User: The target is the GmrSD restriction endonucleases C-terminal domain-containing protein from Clostridium perfringens.

Target sequence: MLQSMFAVTFTTYKDTKWLYMVLEYLFENVEKLNEDNFGNEFYAFLESLSKTFAKERMCNSSGIDAQRLRYDYSVPVYAFNLTDYVLWKNREELCLVFKTINFDDFRFTYRRSIEHWYPQNPNENEGNKKLSDDLLHCFGNLCLIVASQNSAFSNLYPLAKLENWRGIFINQSLKLQMMAANTNSWHSWDETNRKKILEMEMDILQLLTKYLY

Starting minibinder: NKELKREKRKAEAQANFLRGYIKILEEQAEDTKKTDPEAHKDFNSSLKEAQKLLSEVEAAIEEVERLLKQ

This is the structural model for those sequences.
């Protein structure tokens, strides 16, 4: 799982630091390549690498920096892929709460387009209103999708996104599937929708903090 | 002979990892071929570099095997 996460996140020749760190680990740990605990130790090394990269991109001196996870502060793609890994890692507990999330068939695929779940420019003729910038751009309202879907998805309400892309959602990121599972009718802004966005972000940040610290 | 066997184990571990990585890159290149041509190009470039690394590691394994037969 982690190897695939790195491969889809670090896609260019210049982004191969992780690959050479893995090759160096294998070179230096030849005695641990014996059959017994190598798989567990190698997995632990890959997790330590993922945490190092997360702290560089997503954290400050106090822990996870929610500001760095905002759309208008150039949230890193790594944050979305690591979130999916952490959700997958916690799938035994999460599947009891989220019955619609497809943890079993999840695999990392290349995604680079950041989508607002509740849209930036909702159709006001249908009674929808713009969110505040803080709520619109927060990590709880963002998901990662393939580039070809961005134009078709951009201004649809969450419910309309679900209906138009129903067959596609089962193959989407786990974070997107989690957002979809929390979606009610979003034909108008209300306090329930605000609470859903903030609660999901808090739940994700708690899981990420537990993984990192 | 012990040091040659150790060098062979190191190279074999790296080759096995690179084969897994190459498989992932092949899948991602195929997945992006129609939907994201720029990403497809990047995955193919990474695939080419990973294949080059694997060839170098495999050549090292063959040389160690040759020396062990002496």

How does the design sit on it?

Model: The binder's first helix lies along the target's helices, with binder F17 nestled among target Q3, W18, L19, V22, L26 and F42. The end of that helix, the connecting loop and the second helix meet the target's R107 to R112 stretch. All structures here are computed, and every verdict on binding comes from a prediction rather than a measurement.

User: What does R9Q+K10R+Y21I+Q28K do?

Model: It is expected to reduce affinity. Binder R10 gains a hydrogen bond to the backbone of target F27, but I21 no longer reaches target A7, and K28 loses the glutamine's bond to the target Y110 backbone. These losses may outweigh the gain.

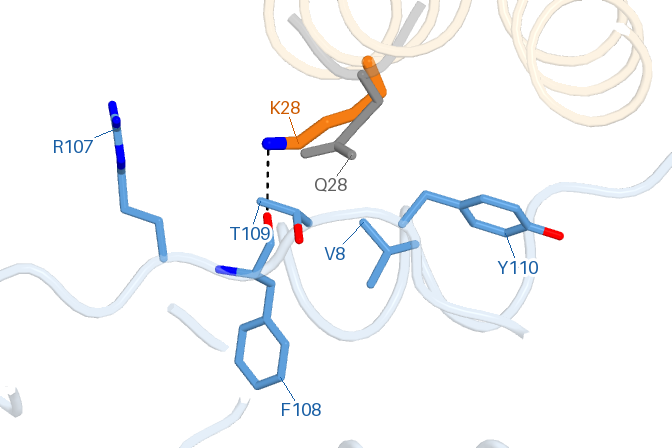
Q28K near target V8, F108 and Y110, with the old side chain gray, the new one orange and target residues blue. Throughout, dashed lines are the polar contacts of just the one model drawn; some don't hold up in repeat predictions, and the text doesn't count them.

User: And R9F+K10E+F17M+Q28I?

Model: A large drop in affinity is predicted. Binder M17 lacks the ring's contacts with target Q3 and F42, while the nonpolar I28 side chain cannot hydrogen-bond to the backbone of target F108 and Y110. Either could contribute.

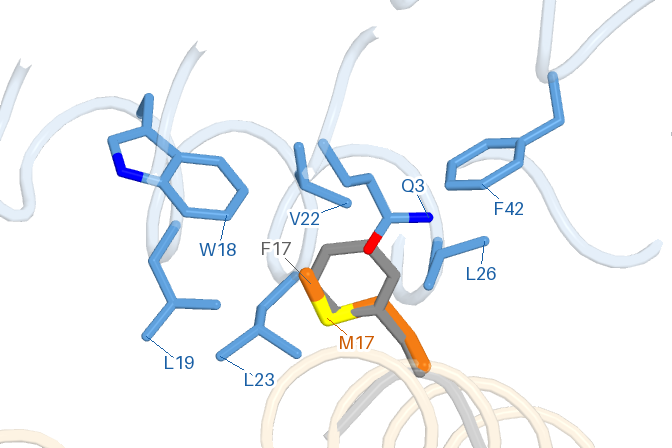
F17M among target Q3, W18, L19, V22, L26 and F42.

User: How about R9F+Q14H+F17M+A39G?

Model: This variant is expected to reduce affinity sharply. Binder H14 keeps the bond to the target L23 backbone, but M17 again misses target Q3 and F42, and G39 only grazes target Y110. Methionine may fill the pocket poorly, although both variants carrying it also carry R9F.

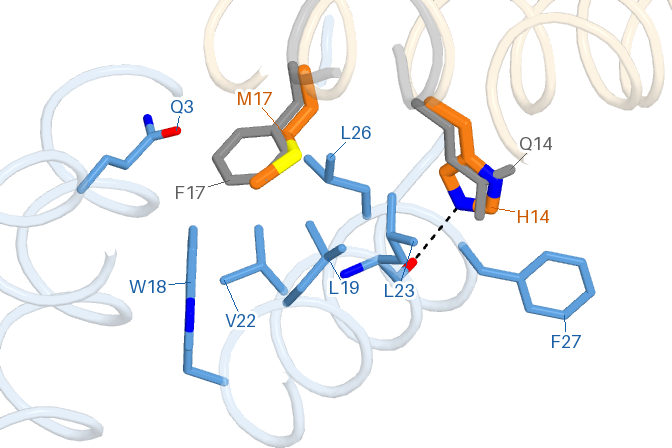
F17M and Q14H beside target W18, L19, L23 and F27.

User: What happens with F17Y+F43D?

Model: Predicted affinity falls steeply. Binder Y17 hydrogen-bonds to target Q3 but loses target W18, and D43 keeps target Y110 but loses T11. Both mutations put polar groups where a nonpolar ring was packed, which is plausibly costly.

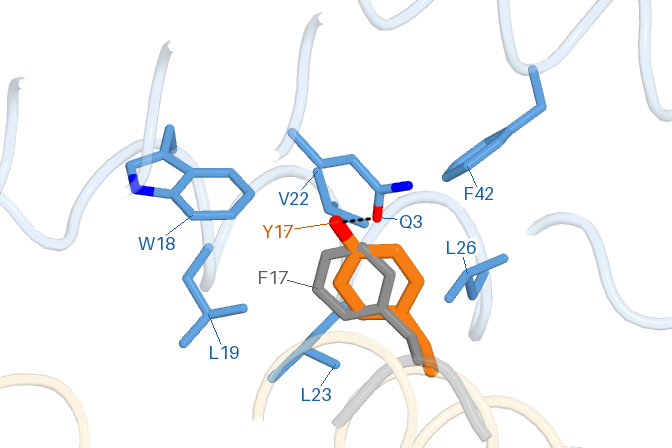
F17Y with target Q3, W18, L19 and F42.

User: What about Q28E+A39V?

Model: The pair is expected to reduce affinity. Binder V39 rests on target Y110 as alanine does. Binder E28 retains the bond to the target Y110 backbone but loses the one to F108, perhaps because glutamate lacks the amide's hydrogen-bond donor.

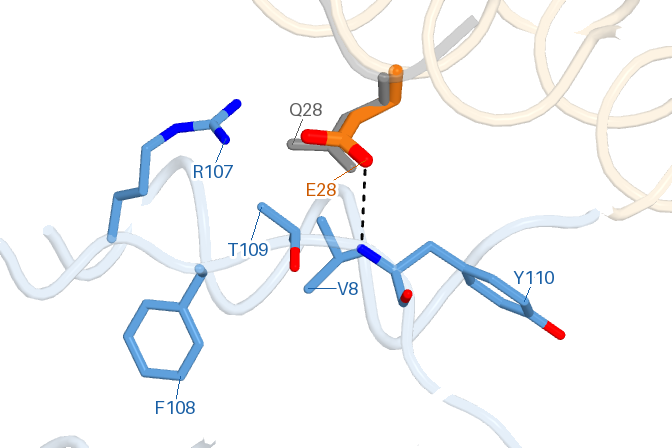
Q28E next to target V8, F108 and Y110.

User: And F17L+F43L+E49D+L53F?

Model: Much weaker binding is predicted, with no reliable placement of the binder, so the new contacts are unknown. The variant removes the F17 ring from its pocket and the F43 ring from target T11 and Y110, and enlarges binder L53 beside target Y20.

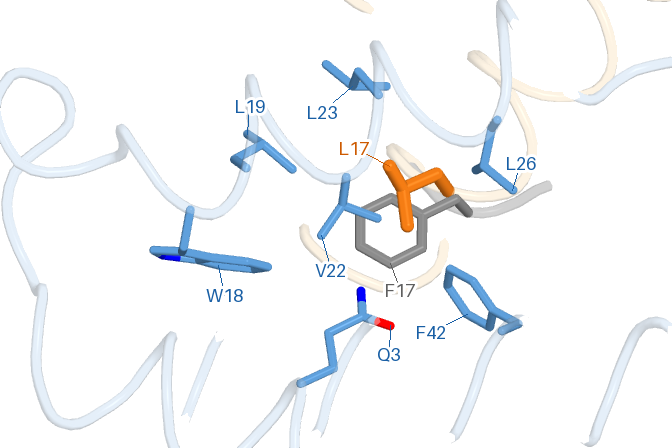
F17L at the site formed by target W18, L19, V22, L26 and F42.

User: How does Q14M+Q28N+N44S+L53Q fare?

Model: It is expected to reduce affinity. Binder M14 loses hold of target L23, Q53 leaves target Y20, and the shorter N28 keeps only the bond to the target Y110 backbone. Binder position 44 makes no lasting contact either way. The cost cannot be assigned to one mutation.

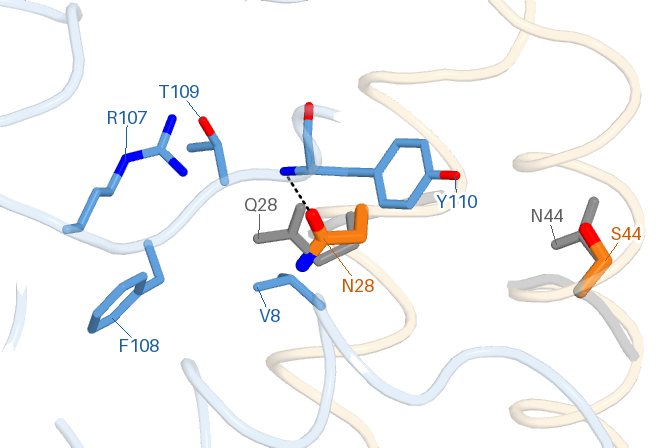
Q28N, from the variant that also carries N44S, near target V8, F108 and Y110.

User: What does R6Y+Y21S give?

Model: A large reduction in affinity is expected. Binder Y6 cannot form arginine's salt bridge with target E31. The small S21 bonds to target Q3 but gives up tyrosine's packing against target A7, W18 and L19.

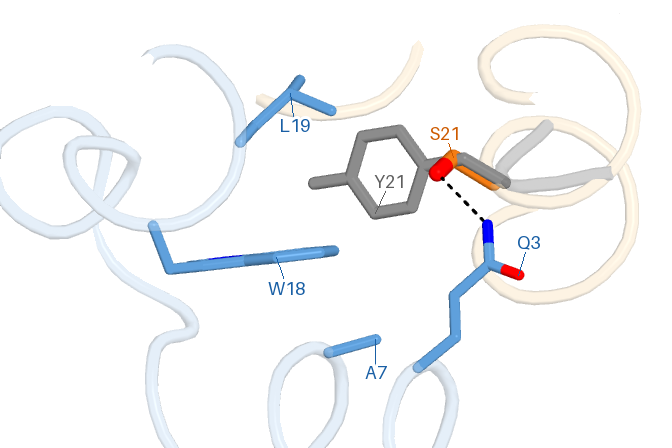
Y21S with target Q3, A7, W18 and L19.

User: How about E7M+A11L?

Model: This pair is expected to enhance affinity, and it becomes the best design so far. Neither original residue has a lasting target contact. Now binder M7 lies against target F27, L11 brushes it, and binder K10 bonds to its backbone. Covering that aromatic ring with nonpolar side chains probably helps.

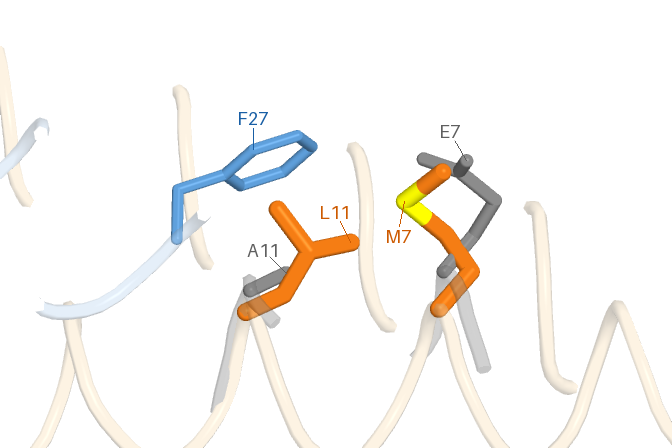
E7M and A11L beside target F27.

User: Starting from that design, what does Q14M+Y21H do?

Model: Predicted affinity is essentially unchanged, so neither mutation is kept. Binder M14 loses the bond to the target L23 backbone but still covers L23 and F27. Binder H21 holds target W18 and L19 without reaching A7. The remaining packing seems sufficient.

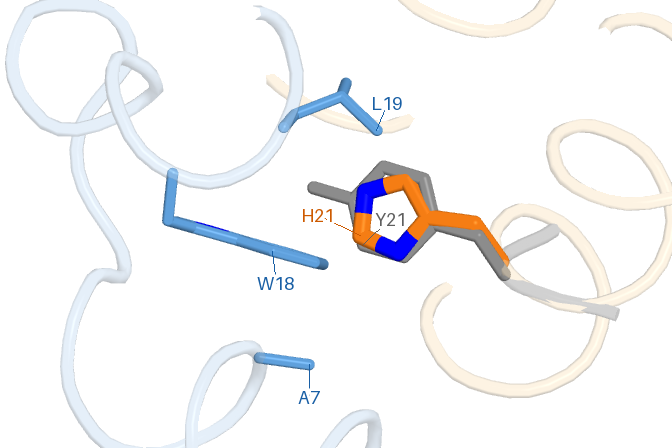
Y21H near target A7, W18 and L19.

User: And Q14E+Y21T?

Model: It is expected to leave affinity about the same, and is not carried forward. Binder E14 also keeps its packing without the backbone bond. Binder T21 gives up target A7 and L19, but touches W18 and bonds to Q3, which may compensate.

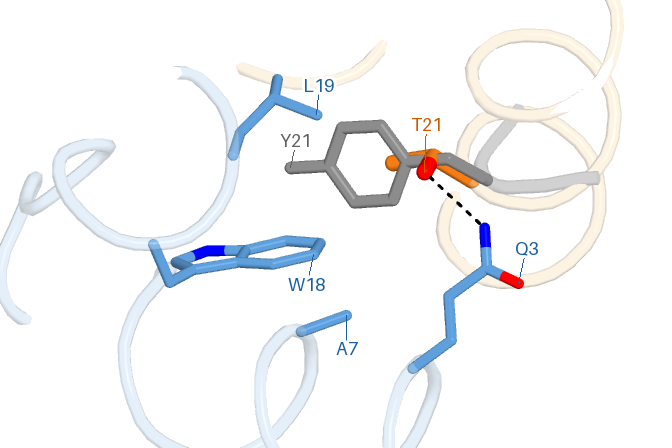
Y21T with target Q3, A7, W18 and L19.

User: What about Q14M+Y21H+Q28N+A60G?

Model: No real change in affinity is expected, and the best design so far stands. Binder M14 and H21 pack as they do in the earlier pair, and position 60 makes no lasting contact. Binder N28 only skims target V8, T109 and Y110, so glutamine's backbone bonds appear dispensable here.

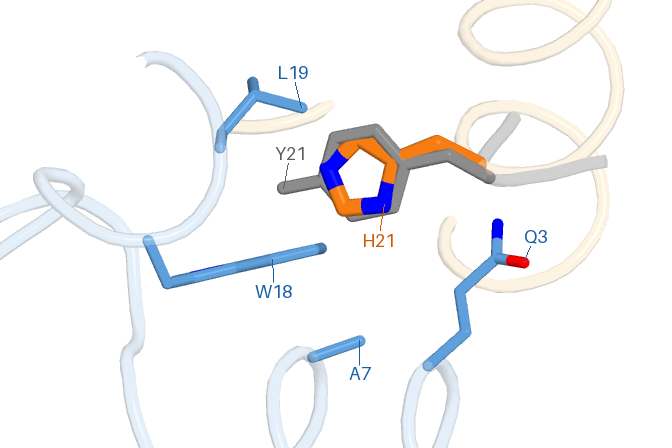
Y21H beside target Q3, A7, W18 and L19.

User: What happens with Q14E+Y21F?

Model: The variant is expected to reduce affinity. Since Q14E+Y21T is neutral, the difference points to binder F21. It loses target A7 and keeps W18 and L19, but so does the tolerated histidine, so the contacts do not explain the result.

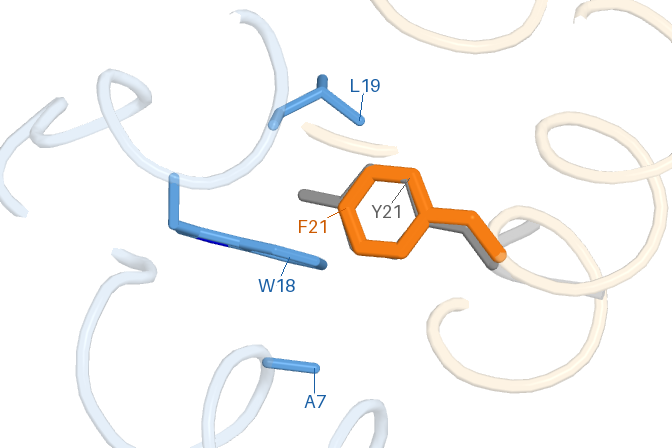
Y21F near target A7, W18 and L19.

User: And K10M+Q14E+D36S+F43R?

Model: Affinity is predicted to fall greatly, and the binder's position is too uncertain to read contacts. The mutations remove the salt bridges from binder K10 to target E31 and from binder D36 to target R112. They also put a charge where binder F43 meets target T11 and Y110.

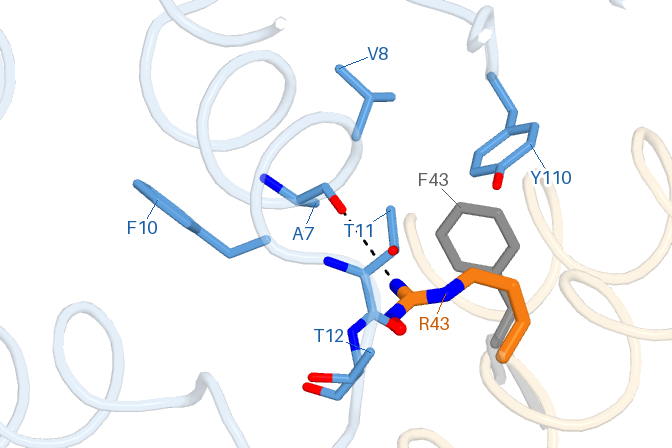
F43R at the site near target V8, T11 and Y110.

User: How does K10W+T32M+D36W+F43M fare?

Model: It is expected to reduce affinity substantially. Binder W10 and W36 pack against the target, but both salt bridges and the bond to the target F27 backbone disappear. Binder M32 stays on target Y110, while M43 loses it. Added bulk apparently cannot make up for these losses.

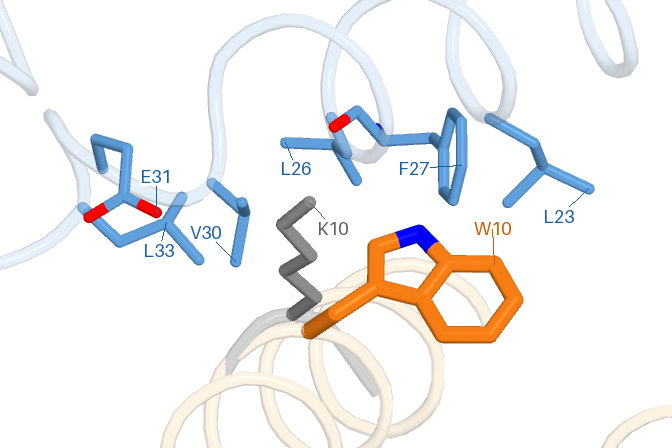
K10W beside target F27, V30 and E31.

User: What does K23E+Q28N+D42A+V64I do?

Model: The combination is expected to enhance affinity and becomes the best design so far. Binder A42 settles against target T12, which aspartate only grazes, so removing that charge may help. Binder N28 bonds to the target Y110 backbone but loses V8 and F108, and binder E23 and I64 make no lasting contact. No mutation can take the credit alone.

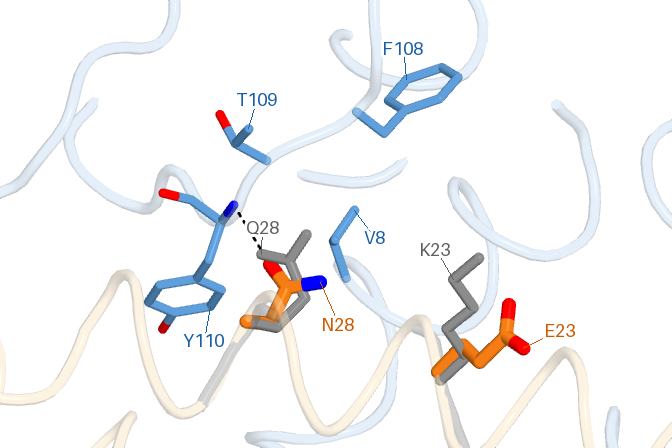
Q28N and K23E, with target V8, F108, T109 and Y110.

User: From there, what about K10R+Q14M+N28Q+S46A?

Model: Expected affinity stays much the same, so these are not kept. Binder Q28 regains target V8 and F108, while R10 loses the salt bridge to target E31 and M14 retains only its packing on target L23. Binder A46, like serine, just brushes target T11. Gains and losses may cancel.

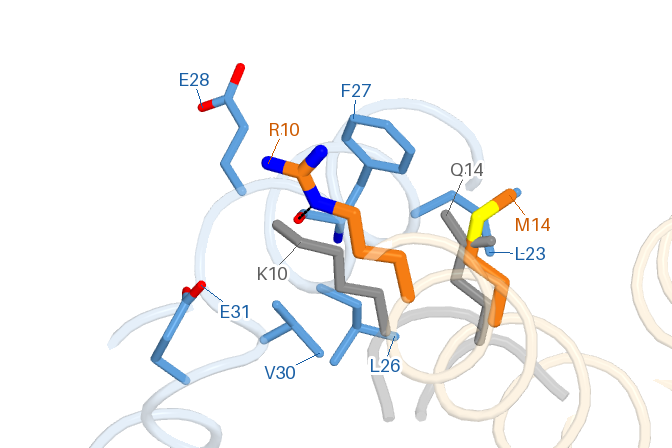
K10R and Q14M near target L23, F27, V30 and E31.

User: Which design is best overall?

Model: It is the starting design with E7M+A11L+K23E+Q28N+D42A+V64I, which has higher predicted affinity and a confidently modelled interface.

Final sequence: NKELKRMKRKLEAQANFLRGYIEILEENAEDTKKTDPEAHKAFNSSLKEAQKLLSEVEAAIEEIERLLKQ

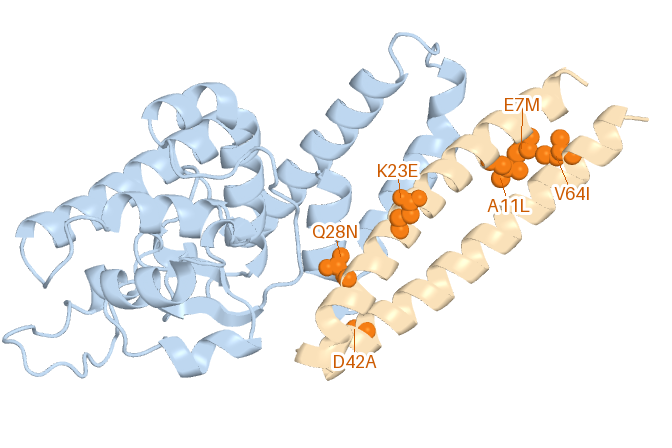
The final complex, with the target pale blue, the binder pale orange and side chains that differ from the start as orange spheres.

User: What does this target want from a binder?

Model: The predictions favor phenylalanine at binder 17, in the pocket around target W18, L19, V22 and L26, and at binder 43, against target T11 and Y110. Every variant replacing either has much lower predicted affinity, though always alongside other mutations. They also favor nonpolar side chains at binder 7 and 11 over target F27, and possibly alanine at binder 42.

Around that core, they favor positive residues at binder 6 and 10 near target E31, aspartate at binder 36 facing target R112, and glutamine or asparagine at binder 28 by the target Y110 backbone. Binder 14 accepts glutamine, methionine or glutamate, and binder 21 accepts tyrosine, histidine or threonine in the combinations tried. The predictions argue against phenylalanine at 21, a charge at 28 or 43, and trading the salt bridges for nonpolar bulk.